# A minibinder against a Pseudomonas phage antirepressor domain

A histidine stood out on a short helix of the target, its ring able both to form hydrogen bonds and to lie against nonpolar side chains. The target was a phage antirepressor N-terminal domain-containing protein from Pseudomonas, possibly just one domain of it. The binder had 69 residues in three helices.

Target sequence: MRATKIKIQGLSIPSLISSDNERYWPIRPICEAMGLNWHAQAAKLQPPRYSPTEHDVALPGEPLLKRMLCLPQSEFEFWLKSLSSRKVSPGARMRLDQLRAHFFGEPTPLAGPTPPTATAALTCPPISVPRQT

Starting binder: SKKIRELKEKIKKLSEKVLELEGYPKDGGEGYNDRMYSLVNDMEDMSYEELQIVYNLKEKSYKELLAQQ

The two are predicted to dock like this:
Amino acid sequence: MRATKIKIQGLSIPSLISSDNERYWPIRPICEAMGLNWHAQAAKLQPPRYSPTEHDVALPGEPLLKRMLCLPQSEFEFWLKSLSSRKVSPGARMRLDQLRAHFFGEPTPLAGPTPPTATAALTCPPISVPRQT
Amino acid sequence: SKKIRELKEKIKKLSEKVLELEGYPKDGGEGYNDRMYSLVNDMEDMSYEELQIVYNLKEKSYKELLAQQ
């Protein structure tokens, strides 16, 4: 499987995107970027609550692939919700808040039948502006 | 409880050695402190089984770092 990297917001964290548009998040480099202890997080990320998988990941600036424990998008989001702000350093708290704002500012709880955000696309106002008088 | 406390102590000592090899020595500042802060707080809620996993992962990292010396 090919390994890729992605930046998200002000953080330099890797991500893998499969051909089926599934995202995987390698936990070790994300924990290290946030200031978390990744061994402690890996110990929590066990079946049956999580279904972690291993993927080959090329980190930014490193040519070698490293085998890393990863979570799919939905479980990564659940993990972010499970973290306690009081258990992390003040700097990690800021990064956690940024990640949570990014990932949870978009999801709609009851979007099953129709996507609710599709109706918010209002405008090209320069073309639709009335004539001057 | 007693075996949990002993295992937590072993994890902390091993983590100090791992951090030193990773370039975060105990007297070197914020990198050590942040990572130990997170570790200590996470361990407070861990079961013995979870603590065993933490220890084994750190021991693996320690051996890999020593092989790179």

All structures and binding effects here were computed, not measured, and may be mistaken. Each step made two substitutions in the binder and was compared with the running best, initially the starting design. Because they came in pairs, neither substitution could be judged alone.

## Helix 3 and the target's His39 helix

Step 1 introduced p.Ile53Val and p.Leu57Glu. Ile53 had rested against the target's Ala43 and Gln46, and Leu57 against that histidine, His39. The variant was a much poorer predicted binder and was dropped. It could not be placed reliably on the target, so its contacts were unknown. Shortening one nonpolar side chain and charging another probably undermined this face.

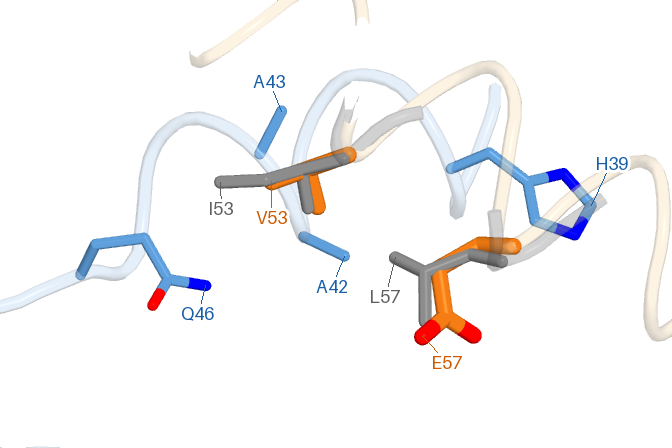
p.Ile53Val and p.Leu57Glu near the target's His39, Ala42, Ala43 and Gln46, with old side chains gray, new ones orange and target residues blue. The close-ups each come from a single predicted structure, whose polar contacts are dashed; a bond that most other predictions lack is treated as absent in the text.

Step 2 combined p.Glu50Tyr and p.Val54Trp. Glu50 had only grazed the target's Ala43 and Lys44, while Val54 met His39. A much poorer predicted binder resulted, again without a dependable placement. The large aromatic rings may have crowded the target helix.

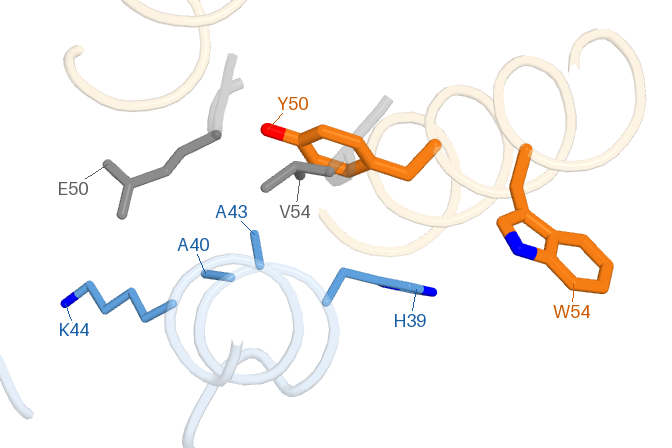
p.Glu50Tyr and p.Val54Trp, laid onto the earlier design's pose, near the target's His39, Ala40, Ala43 and Lys44.

## The target's Ser89 loop and its neighbours

In step 3 came p.Asp34Glu and p.Lys58Met. Asp34 had touched the target's Ser89, and Lys58 had lain against His39 and hydrogen-bonded to it. This was a much better predicted binder and became the running best. Glu34 hydrogen-bonded to the target's Ser89, touched Gly35 and formed a salt bridge with Arg95, probably thanks to its extra methylene. Met58 stayed against His39, perhaps benefiting from having no charge to bury. The binder's Leu57 shifted from His39 to Ala42.

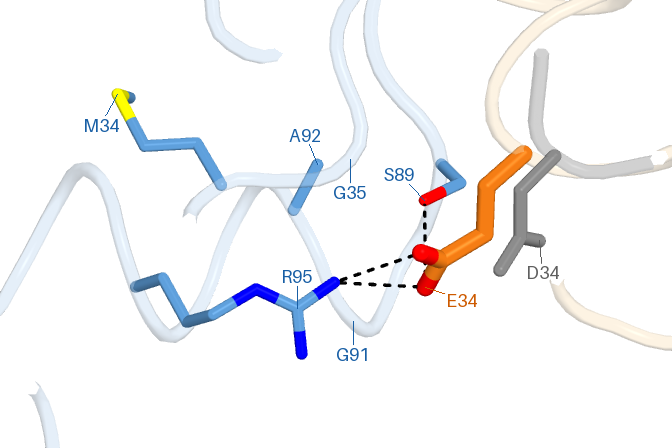
p.Asp34Glu near the target's Gly35, Ser89 and Arg95.

Step 4 tested p.Tyr37Ile and p.Asn41Glu. Tyr37 had covered the target's Lys87, Val88 and Ser89, and Asn41 had hydrogen-bonded to the Lys87 backbone. The variant was a comparable predicted binder, so the running best stayed. Ile37 reached only Val88 and Ser89, while residue 41 still touched Lys87 and shared a backbone hydrogen bond with it. Apparently enough of the loop remained covered.

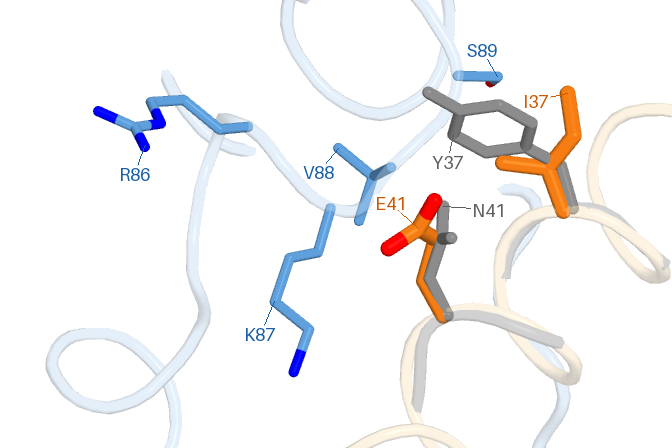
p.Tyr37Ile and p.Asn41Glu beside the target's Lys87, Val88 and Ser89.

## Helices 1 and 3 around the target's His39

Step 5 made p.Ile53Glu and p.Leu57Glu, replacing side chains that lay against the target's Ala43 and Gln46, and Ala42, respectively. It gave a poorer predicted binder, which was set aside. Glu53 scarcely reached the target, although Glu57 touched Ala42 and hydrogen-bonded to His39. Polar contacts appeared elsewhere, but the binder's Asp42 lost its salt bridge to the target's Lys44. Carboxylates seemed ill suited to an alanine-rich surface.

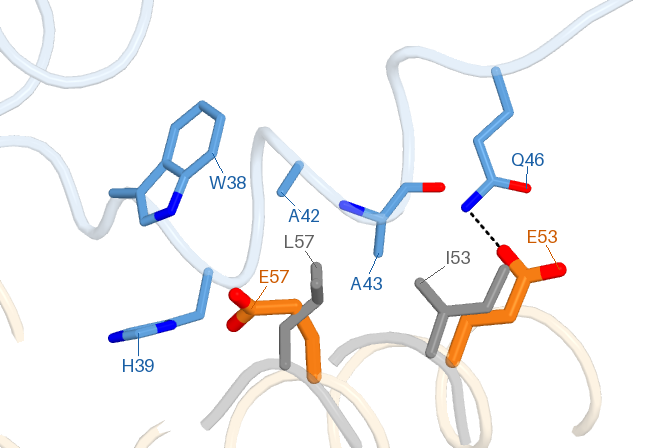
p.Ile53Glu and p.Leu57Glu facing the target's His39, Ala42, Ala43 and Gln46.

Step 6 turned to helix 1 with p.Val18Leu and p.Glu22Trp. Val18 had brushed the target's His39, and Glu22 had formed a salt bridge with Arg28 despite the like charge of nearby Glu32. The pair made a poorer predicted binder and was not kept. Leu18 remained marginal, and Trp22 leaned on His39, which probably did not repay the lost salt bridge.

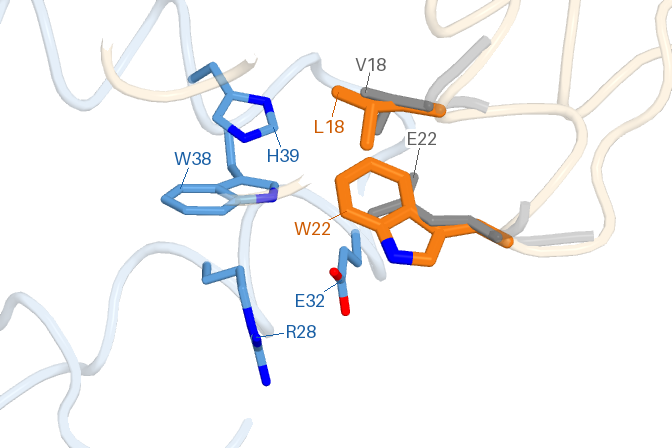
p.Val18Leu and p.Glu22Trp near the target's Arg28, Glu32 and His39.

For step 7, the substitutions were p.Glu50Val and p.Ser61Met. Glu50 had skimmed the target's Ala43, and Ser61 had hydrogen-bonded to His39. The running best held, as this was a much poorer predicted binder. Val50 made no lasting contact, while Met61 lay against the target's Trp38 and His39 without the hydrogen bond. A small hydroxyl may have fitted better there.

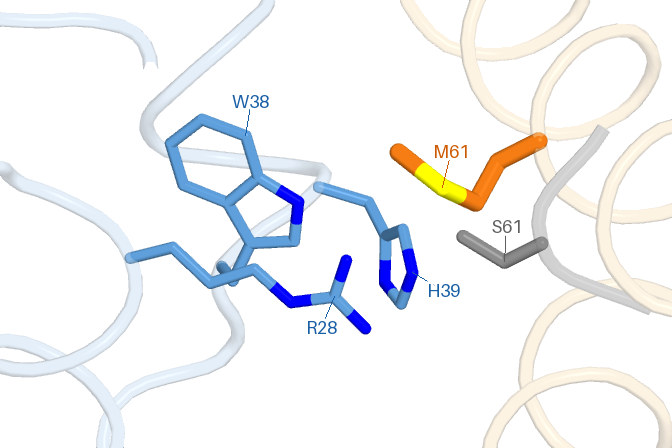
p.Ser61Met beside the target's Arg28, Trp38 and His39.

Step 8 brought p.Leu19Thr and p.Tyr62Leu, at positions with no consistent contact with the target. The result was a better predicted binder and took over as the running best. Neither new side chain engaged the target, but the binder's Glu22 gained a hydrogen bond to the target's Trp38. The helices may have settled differently; direct contacts did not explain the gain.

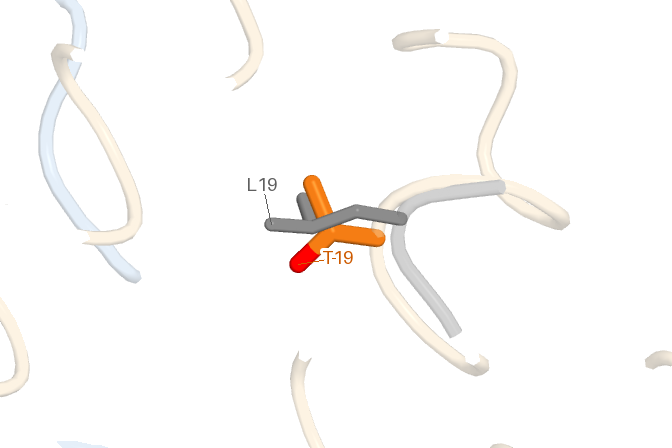
p.Leu19Thr, with no target residue close enough to be drawn.

Step 9 paired p.Leu39Ala with p.Leu57Ile. The binder's Leu39 had touched the target's Asn37, and Leu57 its Ala42. A much poorer predicted binder emerged and was discarded. Ala39 still met Asn37, and Ile57 spread across the target's Trp38, His39, Ala42 and Ala43, while the binder's Ile53 lost Gln46. Broader contact was not enough, perhaps because the smaller alanine or the β-branched isoleucine disturbed the helices.

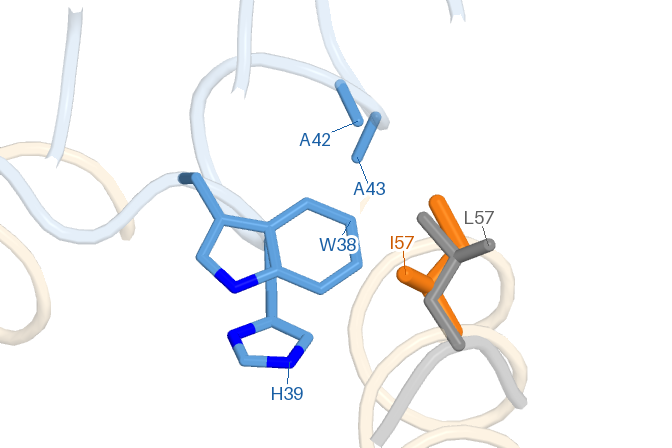
p.Leu57Ile against the target's Trp38, His39, Ala42 and Ala43.

## The flanks of the site, from Arg28 to Arg95

Step 10 joined p.Glu22Trp and p.Tyr37Ile. Glu22 had bonded with the target's Arg28 and Trp38, and Tyr37 had spanned Lys87 to Ser89. This variant, a much poorer predicted binder, went no further. Trp22 touched the target's Arg28, Glu32 and His39 and hydrogen-bonded to Glu32, while Ile37 again missed Lys87. Since Ile37 had been tolerated in step 4, the missing salt bridge was the likelier cause.

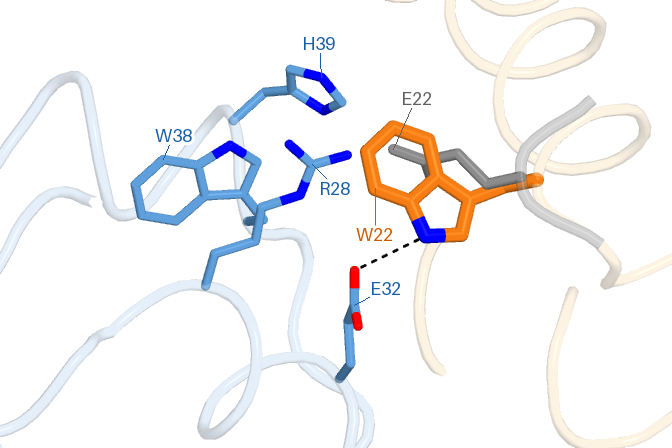
p.Glu22Trp among the target's Arg28, Glu32, Trp38 and His39.

Step 11 restored two starting residues through p.Met58Lys and p.Leu62Tyr. Met58 had rested on the target's His39, and Leu62 had made no regular target contact. The reversal yielded a much poorer predicted binder and was rejected. Lys58 hydrogen-bonded to the target's Asn37 and His39, Tyr62 stayed clear, and the binder's Glu22 lost its bond to Trp38. The new hydrogen bonds may not have covered the cost of partly burying a charge.

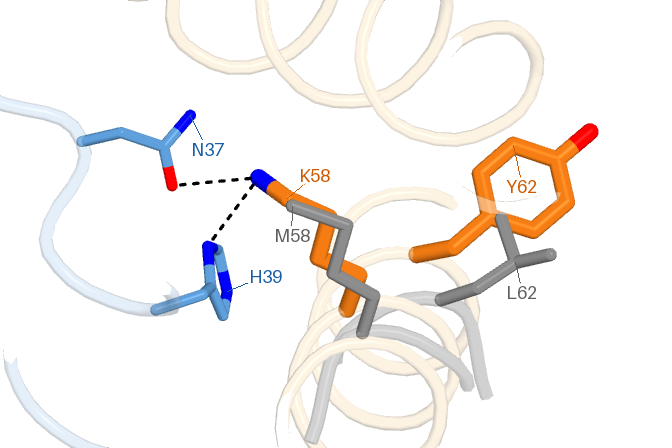
p.Met58Lys and p.Leu62Tyr, shown with the target's Asn37 and His39.

In step 12, p.Glu34Met and p.Leu57Phe replaced the partner of the target's Ser89 and Arg95 and the leucine on its Ala42. The variant was a much poorer predicted binder, leaving the running best in place. Met34 touched the target's Gly35, Ser89, Gly91 and Ala92, and Phe57 covered His39, Ala42 and Ala43. The added nonpolar contact probably could not replace the salt bridge and hydrogen bond of Glu34.

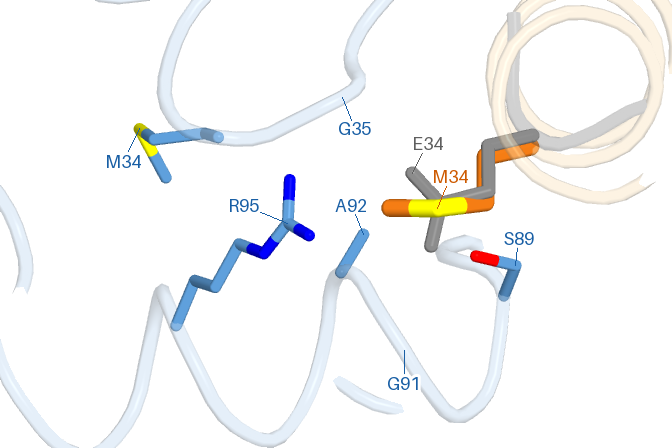
p.Glu34Met near the target's Gly35, Ser89, Gly91, Ala92 and Arg95.

Step 13 tried p.Glu22Asp and p.Tyr37Phe, where the old residues had met the target's Arg28 and Trp38, and Lys87 to Ser89, respectively. It was neither a better nor a poorer predicted binder and was not adopted. Asp22 kept the salt bridge without the Trp38 bond, and Phe37 kept the loop contacts. That bond and the tyrosine hydroxyl both appeared dispensable.

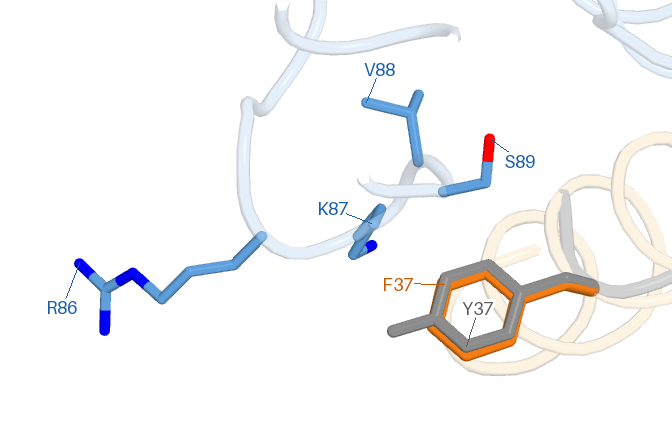
p.Tyr37Phe along the target's Lys87, Val88 and Ser89.

Step 14 applied p.Tyr37Trp and p.Ser61Glu to the ring on the target's Ser89 loop and the serine bonded to its His39. The outcome was a poorer predicted binder, and the running best stood. Trp37 traded the target's Lys87 for Pro90, and Glu61 gained a salt bridge with Arg28 but lacked the His39 hydrogen bond. As in step 7, losing that bond may have mattered.

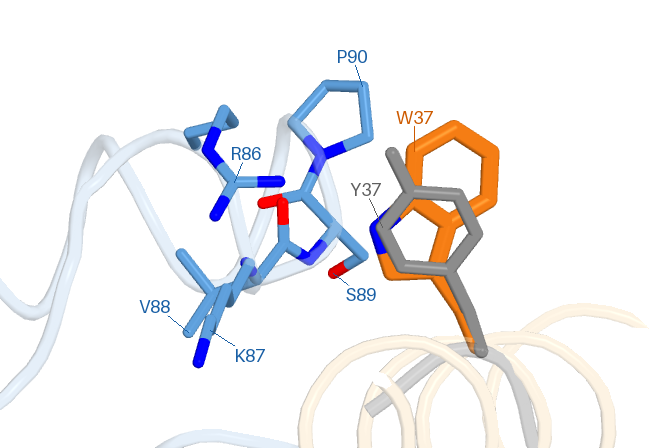
p.Tyr37Trp beside the target's Lys87, Val88, Ser89 and Pro90.

## Helix 2 across the target's Asn37 and Lys44

Step 15 comprised p.Ser38Ile and p.Met58Leu. Ser38 had touched the target's Leu36 and hydrogen-bonded to the Asn37 backbone, while Met58 met His39. Together they made a much poorer predicted binder, which was abandoned. Leu58 still met His39, but Ile38 lay on Leu36 and Asn37 without a hydrogen bond, and the binder's Arg35 lost the target's Glu32 and Gly35. Covering a polar backbone group with hydrocarbon was probably costly.

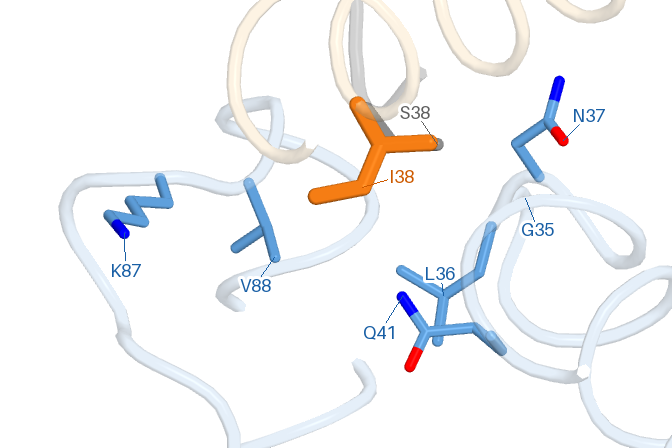
p.Ser38Ile near the target's Gly35, Leu36 and Asn37.

Step 16 lengthened two side chains with p.Ser38Gln and p.Asp42Glu. Ser38 had bonded to the target's Asn37 backbone, and Asp42 had engaged Ala40, Gln41 and Lys44. As a predicted binder it was about level with the running best, which was retained. Gln38 kept the hydrogen bond and reached the target's Val88, and Glu42 added a salt bridge to Lys87. Preserving the polar chemistry seemed to matter more than length.

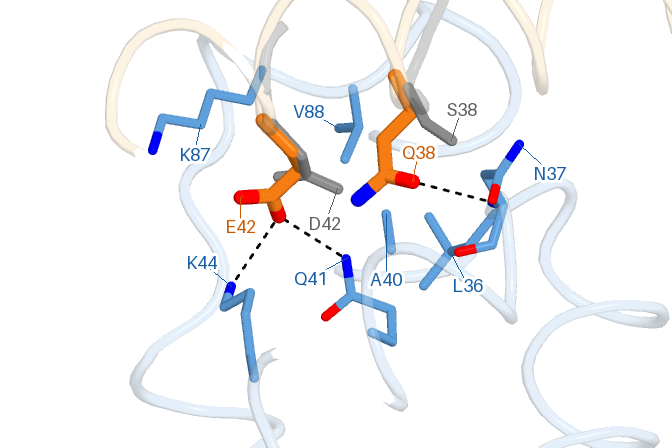
p.Ser38Gln and p.Asp42Glu near the target's Asn37, Gln41, Lys44, Lys87 and Val88.

Step 17 used p.Leu39Thr and p.Met46Val. Leu39 had touched the target's Asn37, and Met46, in a binder loop, its Ala40 and Lys44. This proved a much poorer predicted binder and was not kept. Thr39 hydrogen-bonded to Asn37, but Val46 fell out of contact, and the binder's Asn41 and Asp42 lost their bonds to Lys87 and Lys44, respectively. The shorter side chains may have loosened the centre of the interface.

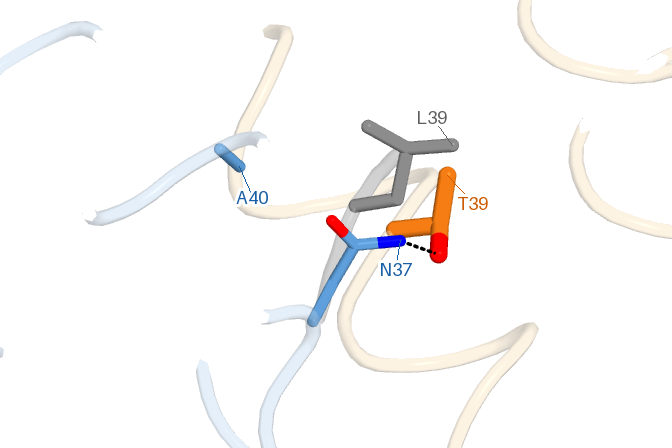
p.Leu39Thr beside the target's Asn37 and Ala40.

## The whole interface

The best design came from step 8 and carried p.Leu19Thr, p.Asp34Glu, p.Lys58Met and p.Tyr62Leu. It was a much better predicted binder than the start, with a confidently modelled interface.

Final binder: SKKIRELKEKIKKLSEKVTELEGYPKDGGEGYNERMYSLVNDMEDMSYEELQIVYNLMEKSLKELLAQQ

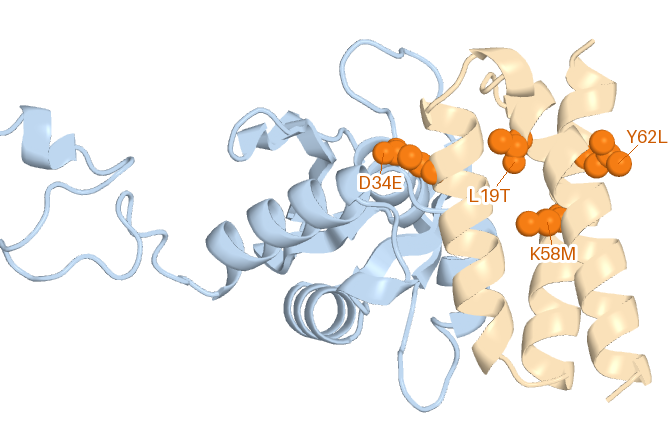
The final complex, with the target pale blue, the binder pale orange and the side chains that differ from the start as orange spheres.

On the flanks, the predictions favored acidic binder residues facing the target's arginines: glutamate at 34 for Arg95, and glutamate or aspartate at 22 for Arg28. Along helix 2, they favored a hydrogen-bonding side chain at 38 for the target's Asn37 backbone, an acid at 42 for Lys44, and Leu39 and Met46 left at full length. Position 37 accepted tyrosine, phenylalanine or, alongside Glu41, isoleucine. Asp45 paired with the target's Lys87 but was never varied.

Against the target's His39 helix, the predictions favored the binder's nonpolar Ile53, Val54, Leu57 and Met58, with Ser61 supplying a hydrogen bond and Thr19 and Leu62 outside the direct contacts. With the caveat that every substitution had a partner, they argued against charges at 53, 57 and 58, tryptophan at 22 or 54, and trading a well-placed polar bond for extra nonpolar surface.